Engineer: The target is the phage gp6-like head-tail connector protein: MIIAIETVREHCRIDADDSSEDSLLMIYIGAAKRHIEKWTRRNLYETNADAGFDTDEDRLLLDDDIRLVILLLVGHWYANREAVSDKNTSEMPLAVDALLQPYRIYGL

The starting nanobody, numbered sequentially, is: EVQLVESGGGLVQPGRSLTLSCAASGFTISDLLLGWYRQAPGKQRELVAAIYFDITVYADSVKGRFTISRDNAKNSIYLQMNSLRPEDTALYYCAAEDVFRNITYWGQGTQVTVSS

Co-folded model of the target and the binder:
């Protein structure tokens, strides 16, 4: 799909054969997609054959730079999954914004 | 003491090459997100290239011309810059980010000036 679940496990330092949290990781992958789309103001397409790709001037095509962003977001949320404290998780890895900046569409 | 130290910048003519080096001390780079950033006068700092695990990424403006690499045994990060253009003129920084602790180590920067 967007990114191999095995790659996500490795990044989150989950054993390669431990699928017990895959449902949670898939939720985070979906959330990462929405985050990227909101931040850039673009729709993310997995392939150039996806419905809507050809007519969307502001399309964002999945490539390794976006896969890295997804990995960083998922890892961040996974590492902070139990942080139900009076402090919100607010600080994203620096590289997330740096990788997305070239794609950003500023609001009108 | 934790440090990143850049070297290899300088003044070069268009079309020439430079290799930037960044030596880390006080920490190990092998599990970190490693990157080269640049900032030209009056512009925002931009990511030039990054490497994390087996994933490498490049800004569109440098694809095919620049190559990021690392040598874990030397605890060092490199940027090979070929076919340099005047618009590559900037202060270049290396960075190493521990994305789980949300800590970023920065170098002091090395100047690259491409001018005839």
């Amino acid at each position: 799909m967007i990114i191999a679940i095995e790659t996500v496990r490795e990044h989150c330092r989950i054993d390669a054969d431990d699928s017990s949290e895959d449902s949670l990781l898939m939720i985070y992958i979906g959330a990462a997609k929405r985050h990227i789309e909101k931040w850039t103001r673009r729709n993310l397409y997995e392939t150039n054959a996806d419905a809507g790709f050809d007519t969307d001037e502001d399309r964002l095509l999945l490539d390794d730079d976006i896969r890295l962003v997804i990995l960083l977001l998922v890892g961040h949320w996974y590492a902070n999954r139990e942080a139900v404290s009076d402090k919100n998780t607010s600080e994203m890895p620096l590289a997330v914004d740096a990788l997305l900046q070239p794609y950003r569409i500023y609001g009108l | 003491e934790v440090q990143l130290v850049e070297s290899g910048g300088g003044l070069v003519q268009p079309g020439r090459s430079l290799t930037l080096s960044c030596a880390a001390s006080g920490f190990t780079i092998s599990d970190l997100l490693l990157g080269w950033y640049r900032q030209a006068p009056g512009k925002q700092r931009e990511l030039v290239a990054a490497i994390y695990f087996d994933i490498t990424v490049y800004a569109d403006s440098v694809k095919g011309r620049f190559t990021i690499s690392r040598d874990n045994a030397k605890n060092s990060i490199y940027l090979q810059m070929n076919s340099l253009r005047p618009e590559d003129t900037a202060l270049y920084y290396c960075a190493a980010e521990d994305v789980f602790r949300n800590i970023t180590y920065w170098g002091q920067g090395t100047q690259v000036t491409v001018s005839s």

Analyst: Every structure and outcome here is a computer prediction, not a measurement.

Engineer: In the binder's CDR3, F100 rests against target H11, G75 and A79. What does F100S do to target engagement?

Analyst: Predicted engagement is far weaker, so the starting design remains the incumbent. The mutant cannot be placed reliably on the target. Serine is probably too small to replace the ring.

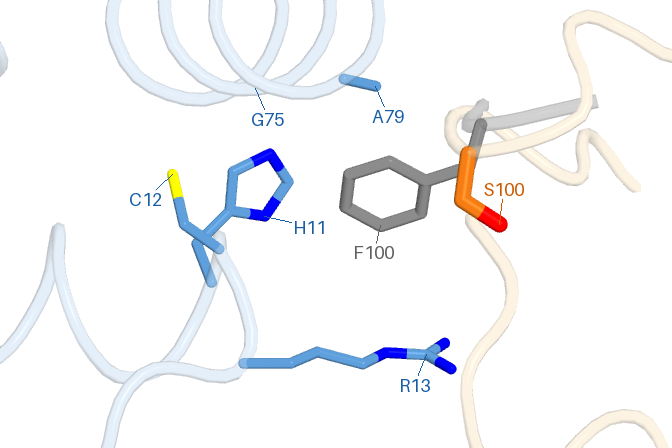
F100S near target H11, G75 and A79, with the old side chain gray, the new one orange and target residues blue. Throughout, dashed lines are the polar contacts of just the one model drawn; some don't hold up in repeat predictions, and the text doesn't count them.

Engineer: Binder L33, in CDR1, touches target L68, L72 and A95. E97, in CDR3, lies against target P93 and L94 and hydrogen-bonds to the L94 and A95 backbone. Any binding penalty from L33I with E97F?

Analyst: Yes, a large predicted penalty, with no dependable binding geometry. Phenylalanine cannot make those hydrogen bonds, though either substitution could be responsible.

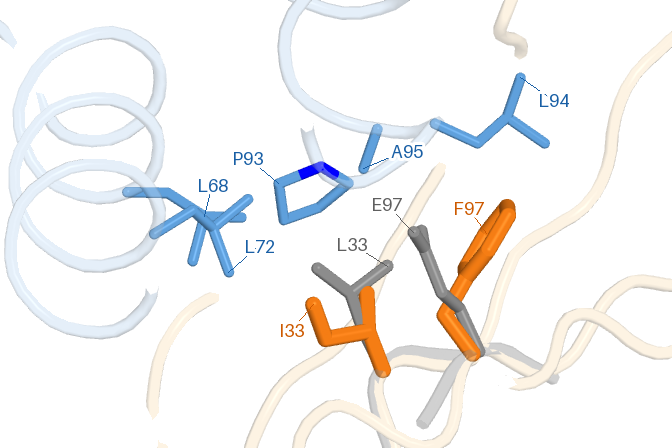
L33I and E97F, laid onto the earlier design's pose, near target L68, L72, L94 and A95.

Engineer: I103, in CDR3, has no lasting target contact. Say we put I103L into the binder. Gain, loss or no real change?

Analyst: No real change is predicted, and the incumbent stays. Leucine makes no consistent contact either, which probably explains it.

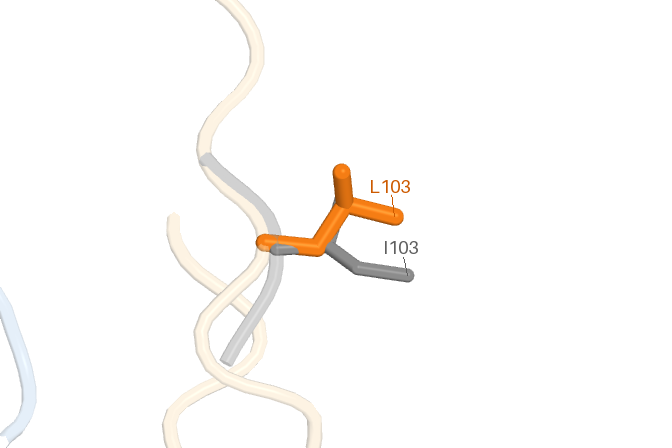
I103L, with no target residue close enough to draw.

Engineer: Back to binder F100, against target H11, G75 and A79. Does F100L disrupt association?

Analyst: Yes, predicted association is weaker, and the mutant's placement is uncertain. Leucine costs less than serine, suggesting that hydrophobic bulk partly replaces a flat ring.

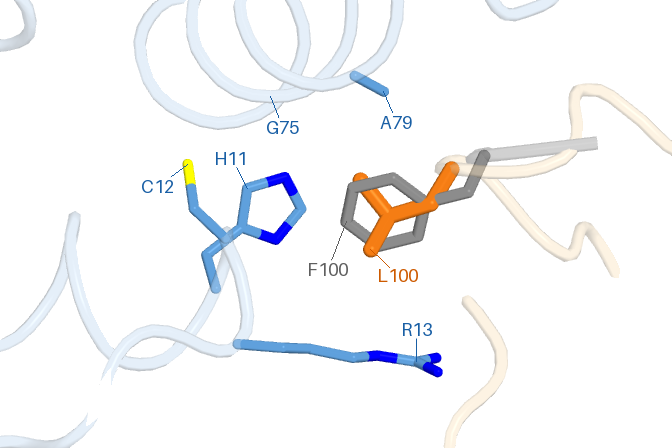
F100L beside target H11, G75 and A79.

Engineer: Binder Y52, in CDR2, hydrogen-bonds to target H11 and nestles against H11, L68 and L71. Does Y52S improve affinity?

Analyst: No, predicted affinity drops sharply, and no convincing complex emerges. Serine keeps a hydroxyl but probably lacks the reach for the histidine and the bulk to cover the leucines.

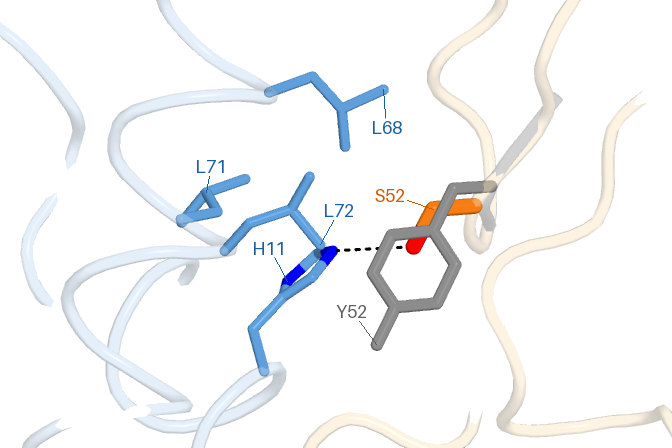
Y52S near target H11, L68 and L71.

Engineer: Binder N102, in CDR3, touches target E91 and hydrogen-bonds to its side chain and backbone. What follows for engagement from N102R plus F100L, replacing the ring beside target H11?

Analyst: Much weaker engagement is predicted, with no trustworthy arrangement. The pair fares worse than F100L alone, so arginine seems to add a cost here, perhaps through its length, despite the nearby negative charge.

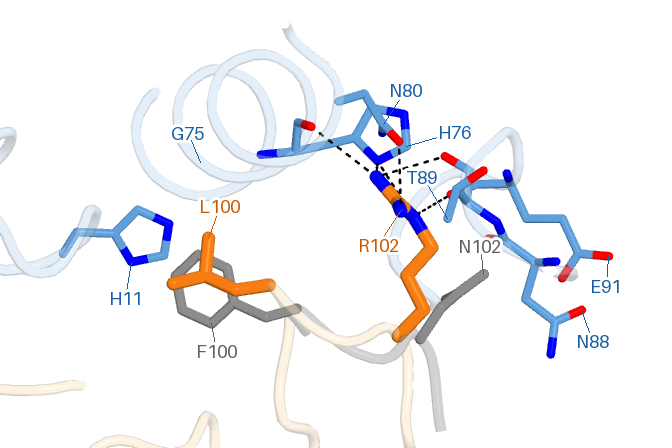
F100L and N102R near target H11, G75 and E91.

Engineer: Binder I55, in CDR2, only grazes target D64, L68 and L71, while E97 holds the target's L94 and A95 backbone. Any penalty from I55T with E97D?

Analyst: Yes, a heavy computed penalty, and the contacts are unresolved. Aspartate keeps the charge but is one carbon shorter and may not reach the backbone. The threonine's share is unknown.

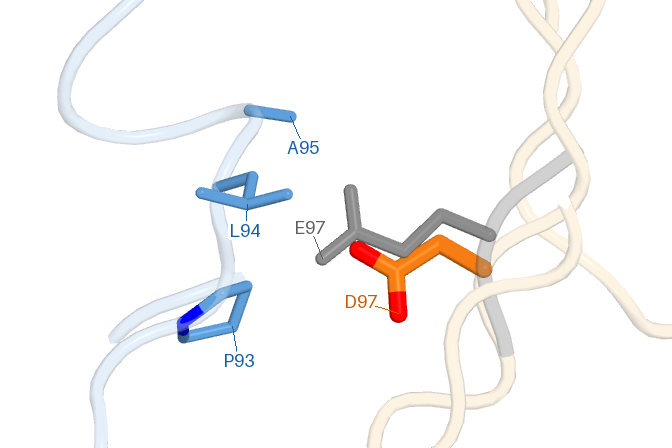
E97D beside target P93, L94 and A95.

Engineer: Say we put F100H into the binder, where phenylalanine meets target H11, G75 and A79. Gain, loss or no real change?

Analyst: A predicted gain, making this mutant the incumbent. H100 lies against target H11 and R13 and hydrogen-bonds to the H11 backbone. Histidine probably suits this spot because it keeps a flat ring, unlike serine or leucine, and adds polar nitrogens.

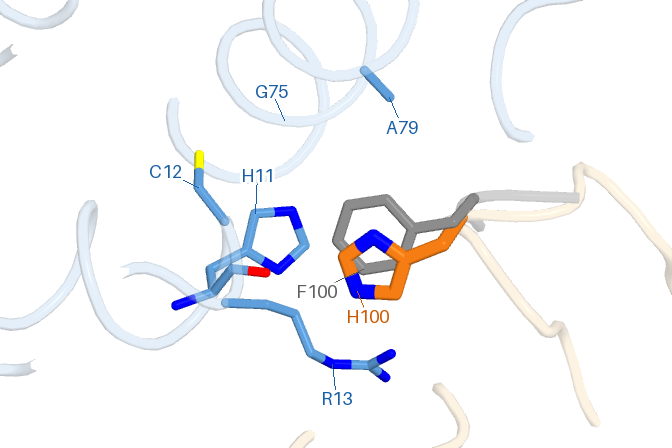
F100H near target H11, R13, G75 and A79.

Engineer: Binder V57, in CDR2, touches target D64, D65, L68 and L99, and E97 bonds to the target backbone at L94 and A95. Does V57A with E97I disrupt association?

Analyst: Yes, modelled association is badly disrupted, leaving no reliable orientation. Alanine offers less packing surface and isoleucine no side-chain hydrogen bonds, so both may contribute.

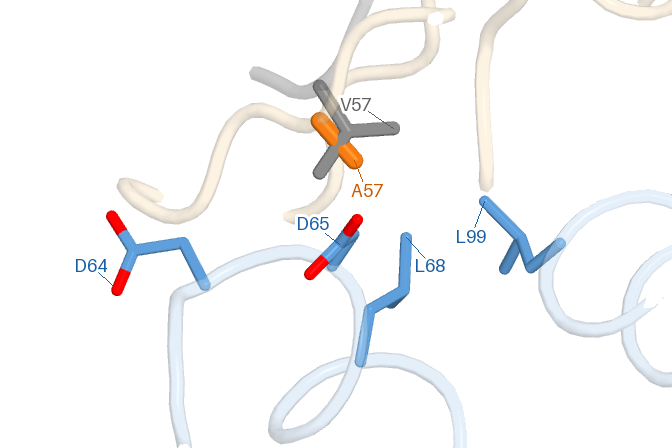
V57A near target D64, D65, L68 and L99.

Engineer: Binder V99, in CDR3, sits against target L72 and P93. Does V99L improve affinity?

Analyst: No, predicted affinity falls steeply, and the mutant has no clear position on the target. Both residues are hydrophobic, so the likely problem is fitting a longer side chain into a snug space.

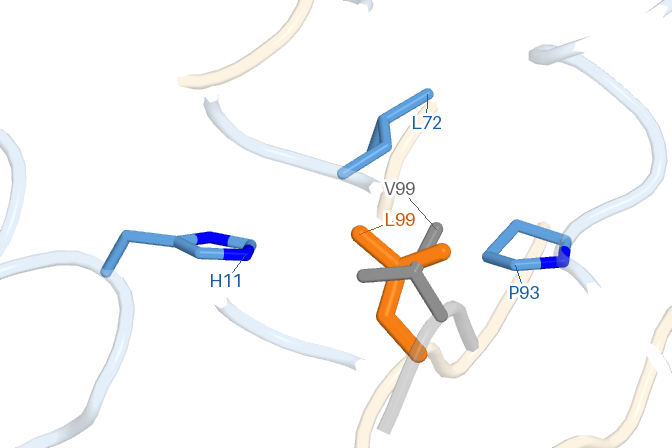
V99L beside target H11, L72 and P93.

Engineer: Binder L33 covers target L68, L72 and A95, and binder V99 covers L72 and P93. Any penalty from L33D with V99D?

Analyst: Yes, a severe predicted one, without a credible bound structure. Burying two carboxylates against nonpolar surface is probably costly, although their effects cannot be separated.

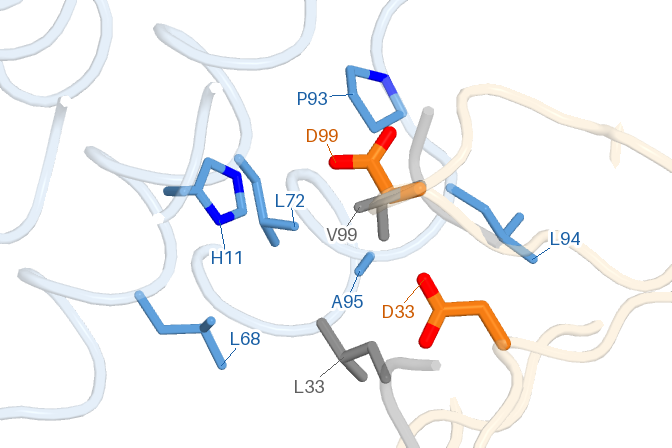
L33D and V99D near target L68, L72, P93 and A95.

Engineer: Binder D31, in CDR1, makes no persistent contact, whereas E97 meets target P93, L94 and A95. Say we combine D31Q and E97M. Gain, loss or no real change?

Analyst: A large predicted loss, with the new contacts uncertain. Methionine is about as long as glutamate but cannot replace its carboxylate. That is a plausible cause, though D31Q is not cleared.

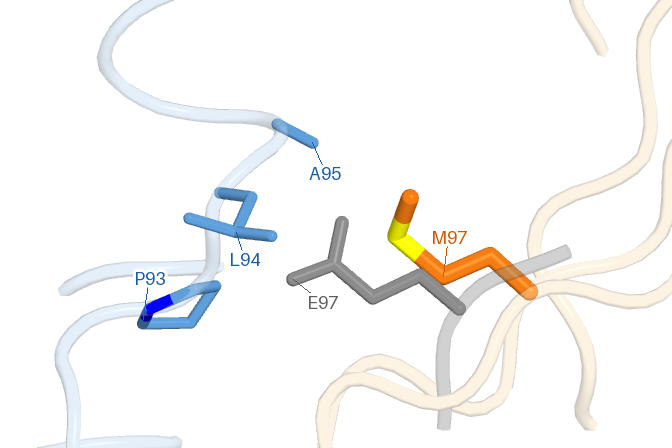
E97M beside target P93, L94 and A95.

Engineer: Binder L33 and V99 share target L72 as a contact. Does L33I with V99F disrupt association?

Analyst: Yes, predicted association suffers greatly, and no well-defined complex results. Phenylalanine may crowd a site that also disfavors leucine, while isoleucine's different branching could add to the problem.

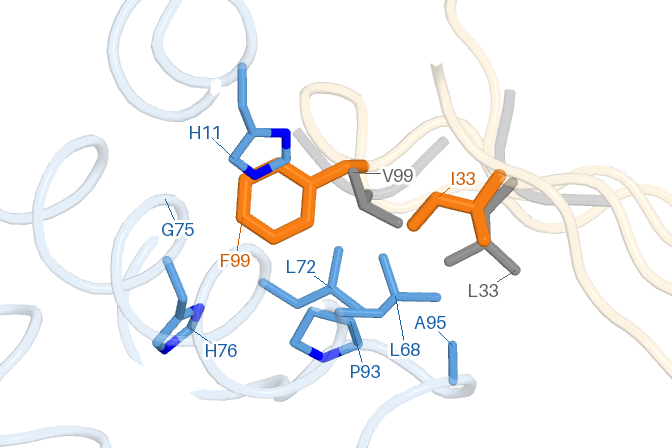
L33I and V99F near target L68, L72, P93 and A95.

Engineer: Binder Y52 bonds to target H11 and covers L68 and L71. Does Y52K improve affinity?

Analyst: No, predicted affinity drops. K52 still hydrogen-bonds to target H11 and touches H11 and L68, but misses L71. Binder F53 picks up target T7 and L71, and binder I55 picks up D64. Meanwhile binder L33, Y37 and V99 lose target A95, A98 and L72, respectively. Without the ring, the binder seems to shift away from that hydrophobic patch.

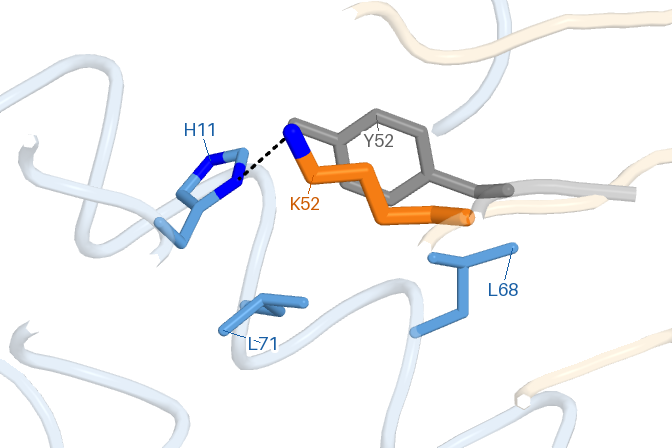
Y52K near target H11, L68 and L71.

Engineer: In the incumbent, F53 in CDR2 has no stable target contact. What does F53L do to engagement?

Analyst: Stronger engagement is predicted, so F53L joins F100H in the incumbent. L53 settles against target E10 and H11, and binder I55 now meets target L68. The smaller side chain may let CDR2 sit better against the target's helices.

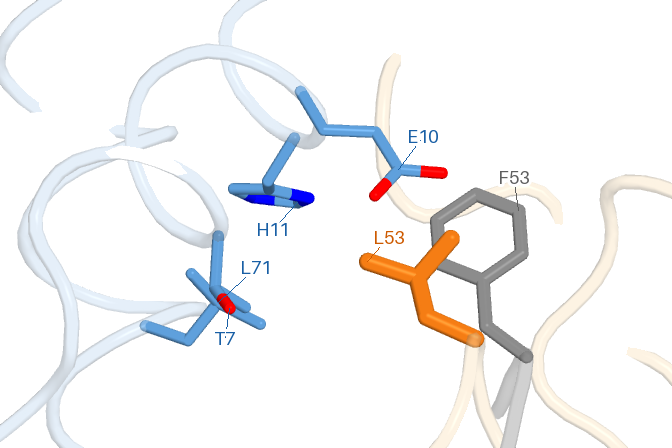
F53L near target T7, E10, H11 and L71.

Engineer: Binder D54, in CDR2, has no regular partner on the target, and N102 hydrogen-bonds to the target's E91 backbone. Any penalty from D54P with N102L?

Analyst: None; it is a predicted bonus, and both enter the incumbent. P54 touches target T7, while L102 gives up the hydrogen bond and lies against target E91 and P93. Proline may stiffen the loop and leucine may add nonpolar packing, but neither can take sole credit.

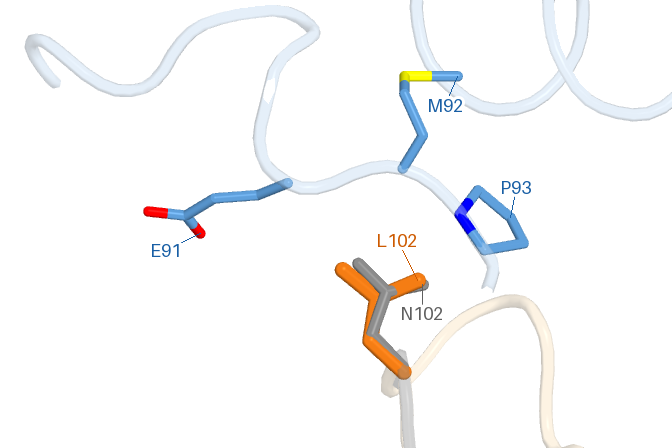
N102L beside target E91, M92 and P93.

Engineer: Binder E97 still touches target P93 and L94 and bonds to the L94 and A95 backbone. Say we make E97I alone. Gain, loss or no real change?

Analyst: A large predicted loss. I97 holds no consistent contact. Binder Y37 loses target A98, binder T104 loses L94, and binder K63 loses its salt bridge to target D63, though binder I55 gains R67. This isolates position 97 and suggests that glutamate's hydrogen bonds anchor the wider interface.

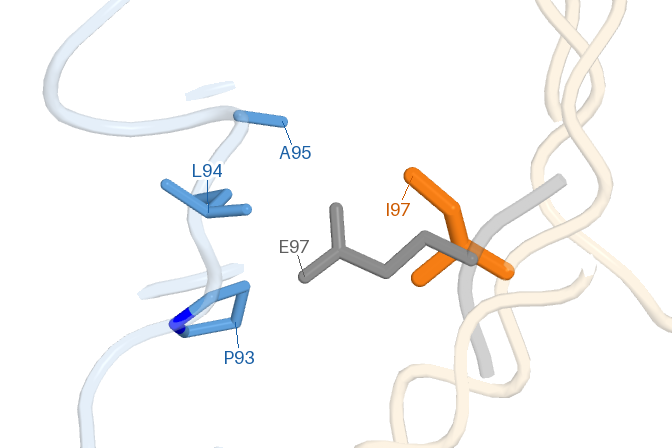
E97I beside target P93, L94 and A95.

Engineer: Binder V57 now touches target D64, D65 and L68. Does V57L disrupt association?

Analyst: Yes, predicted association weakens, so valine stays. Leucine keeps those neighbors and adds target L99, so the contacts do not explain the decline.

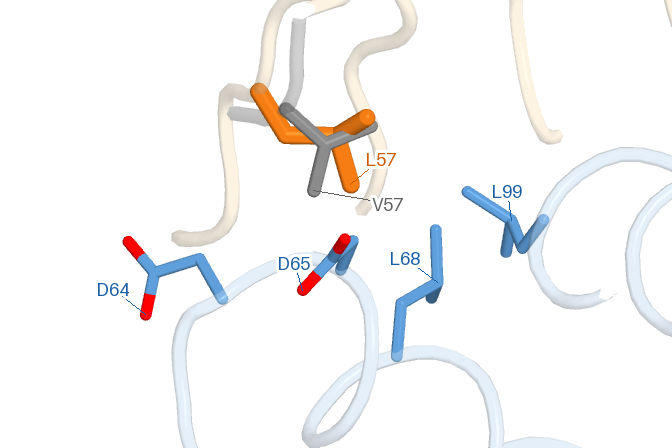
V57L near target D64, D65, L68 and L99.

Engineer: Binder L33 rests on target L68, L72 and A95, and binder I55 on D64 and L68. Does L33K with I55H improve affinity?

Analyst: No, expected affinity falls a long way, and the binding mode is unclear. Both put more polar groups beside target L68. Burying lysine's charge is a likely cost, but histidine may contribute too.

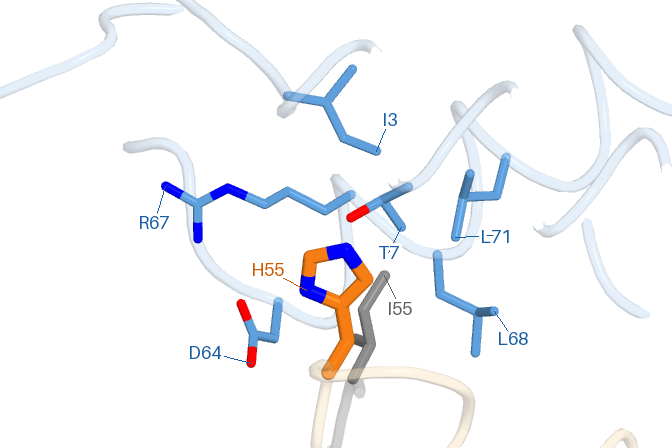
I55H near target D64, R67, L68 and L71.

Engineer: Which design is best overall?

Analyst: The incumbent carrying F53L, D54P, F100H and N102L. It is predicted to bind far better than the start, with moderate confidence in its modelled interface.

Its sequence is: EVQLVESGGGLVQPGRSLTLSCAASGFTISDLLLGWYRQAPGKQRELVAAIYLPITVYADSVKGRFTISRDNAKNSIYLQMNSLRPEDTALYYCAAEDVHRLITYWGQGTQVTVSS

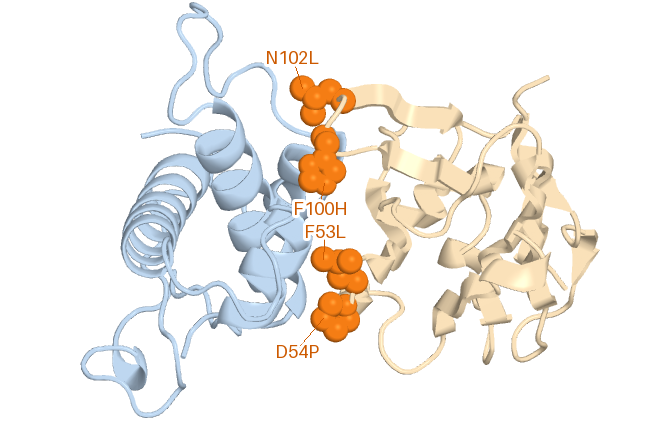
The final complex, with the target pale blue, the binder pale orange, and F53L, D54P, F100H and N102L as orange spheres.

Engineer: What does this target want from a binder?

Analyst: The predictions favor closely fitted hydrophobic side chains over target L68, L72 and P93, supplied by binder L33, I55, V57 and V99. The binder's framework residues Y37, L47 and W106 extend that cover to target A98, L99 and L94.

They also favor precise polar anchors: glutamate at binder 97 for the target's L94 and A95 backbone, and tyrosine at 52 and histidine at 100 for target H11. Around these, they prefer leucine at binder 53, and proline at 54 together with leucine at 102.

They argue against replacing binder E97, removing the rings at 52 or 100, or enlarging the valines at 57 and 99. Charges at 33 and 99 also look unfavorable, though that evidence comes only from paired substitutions.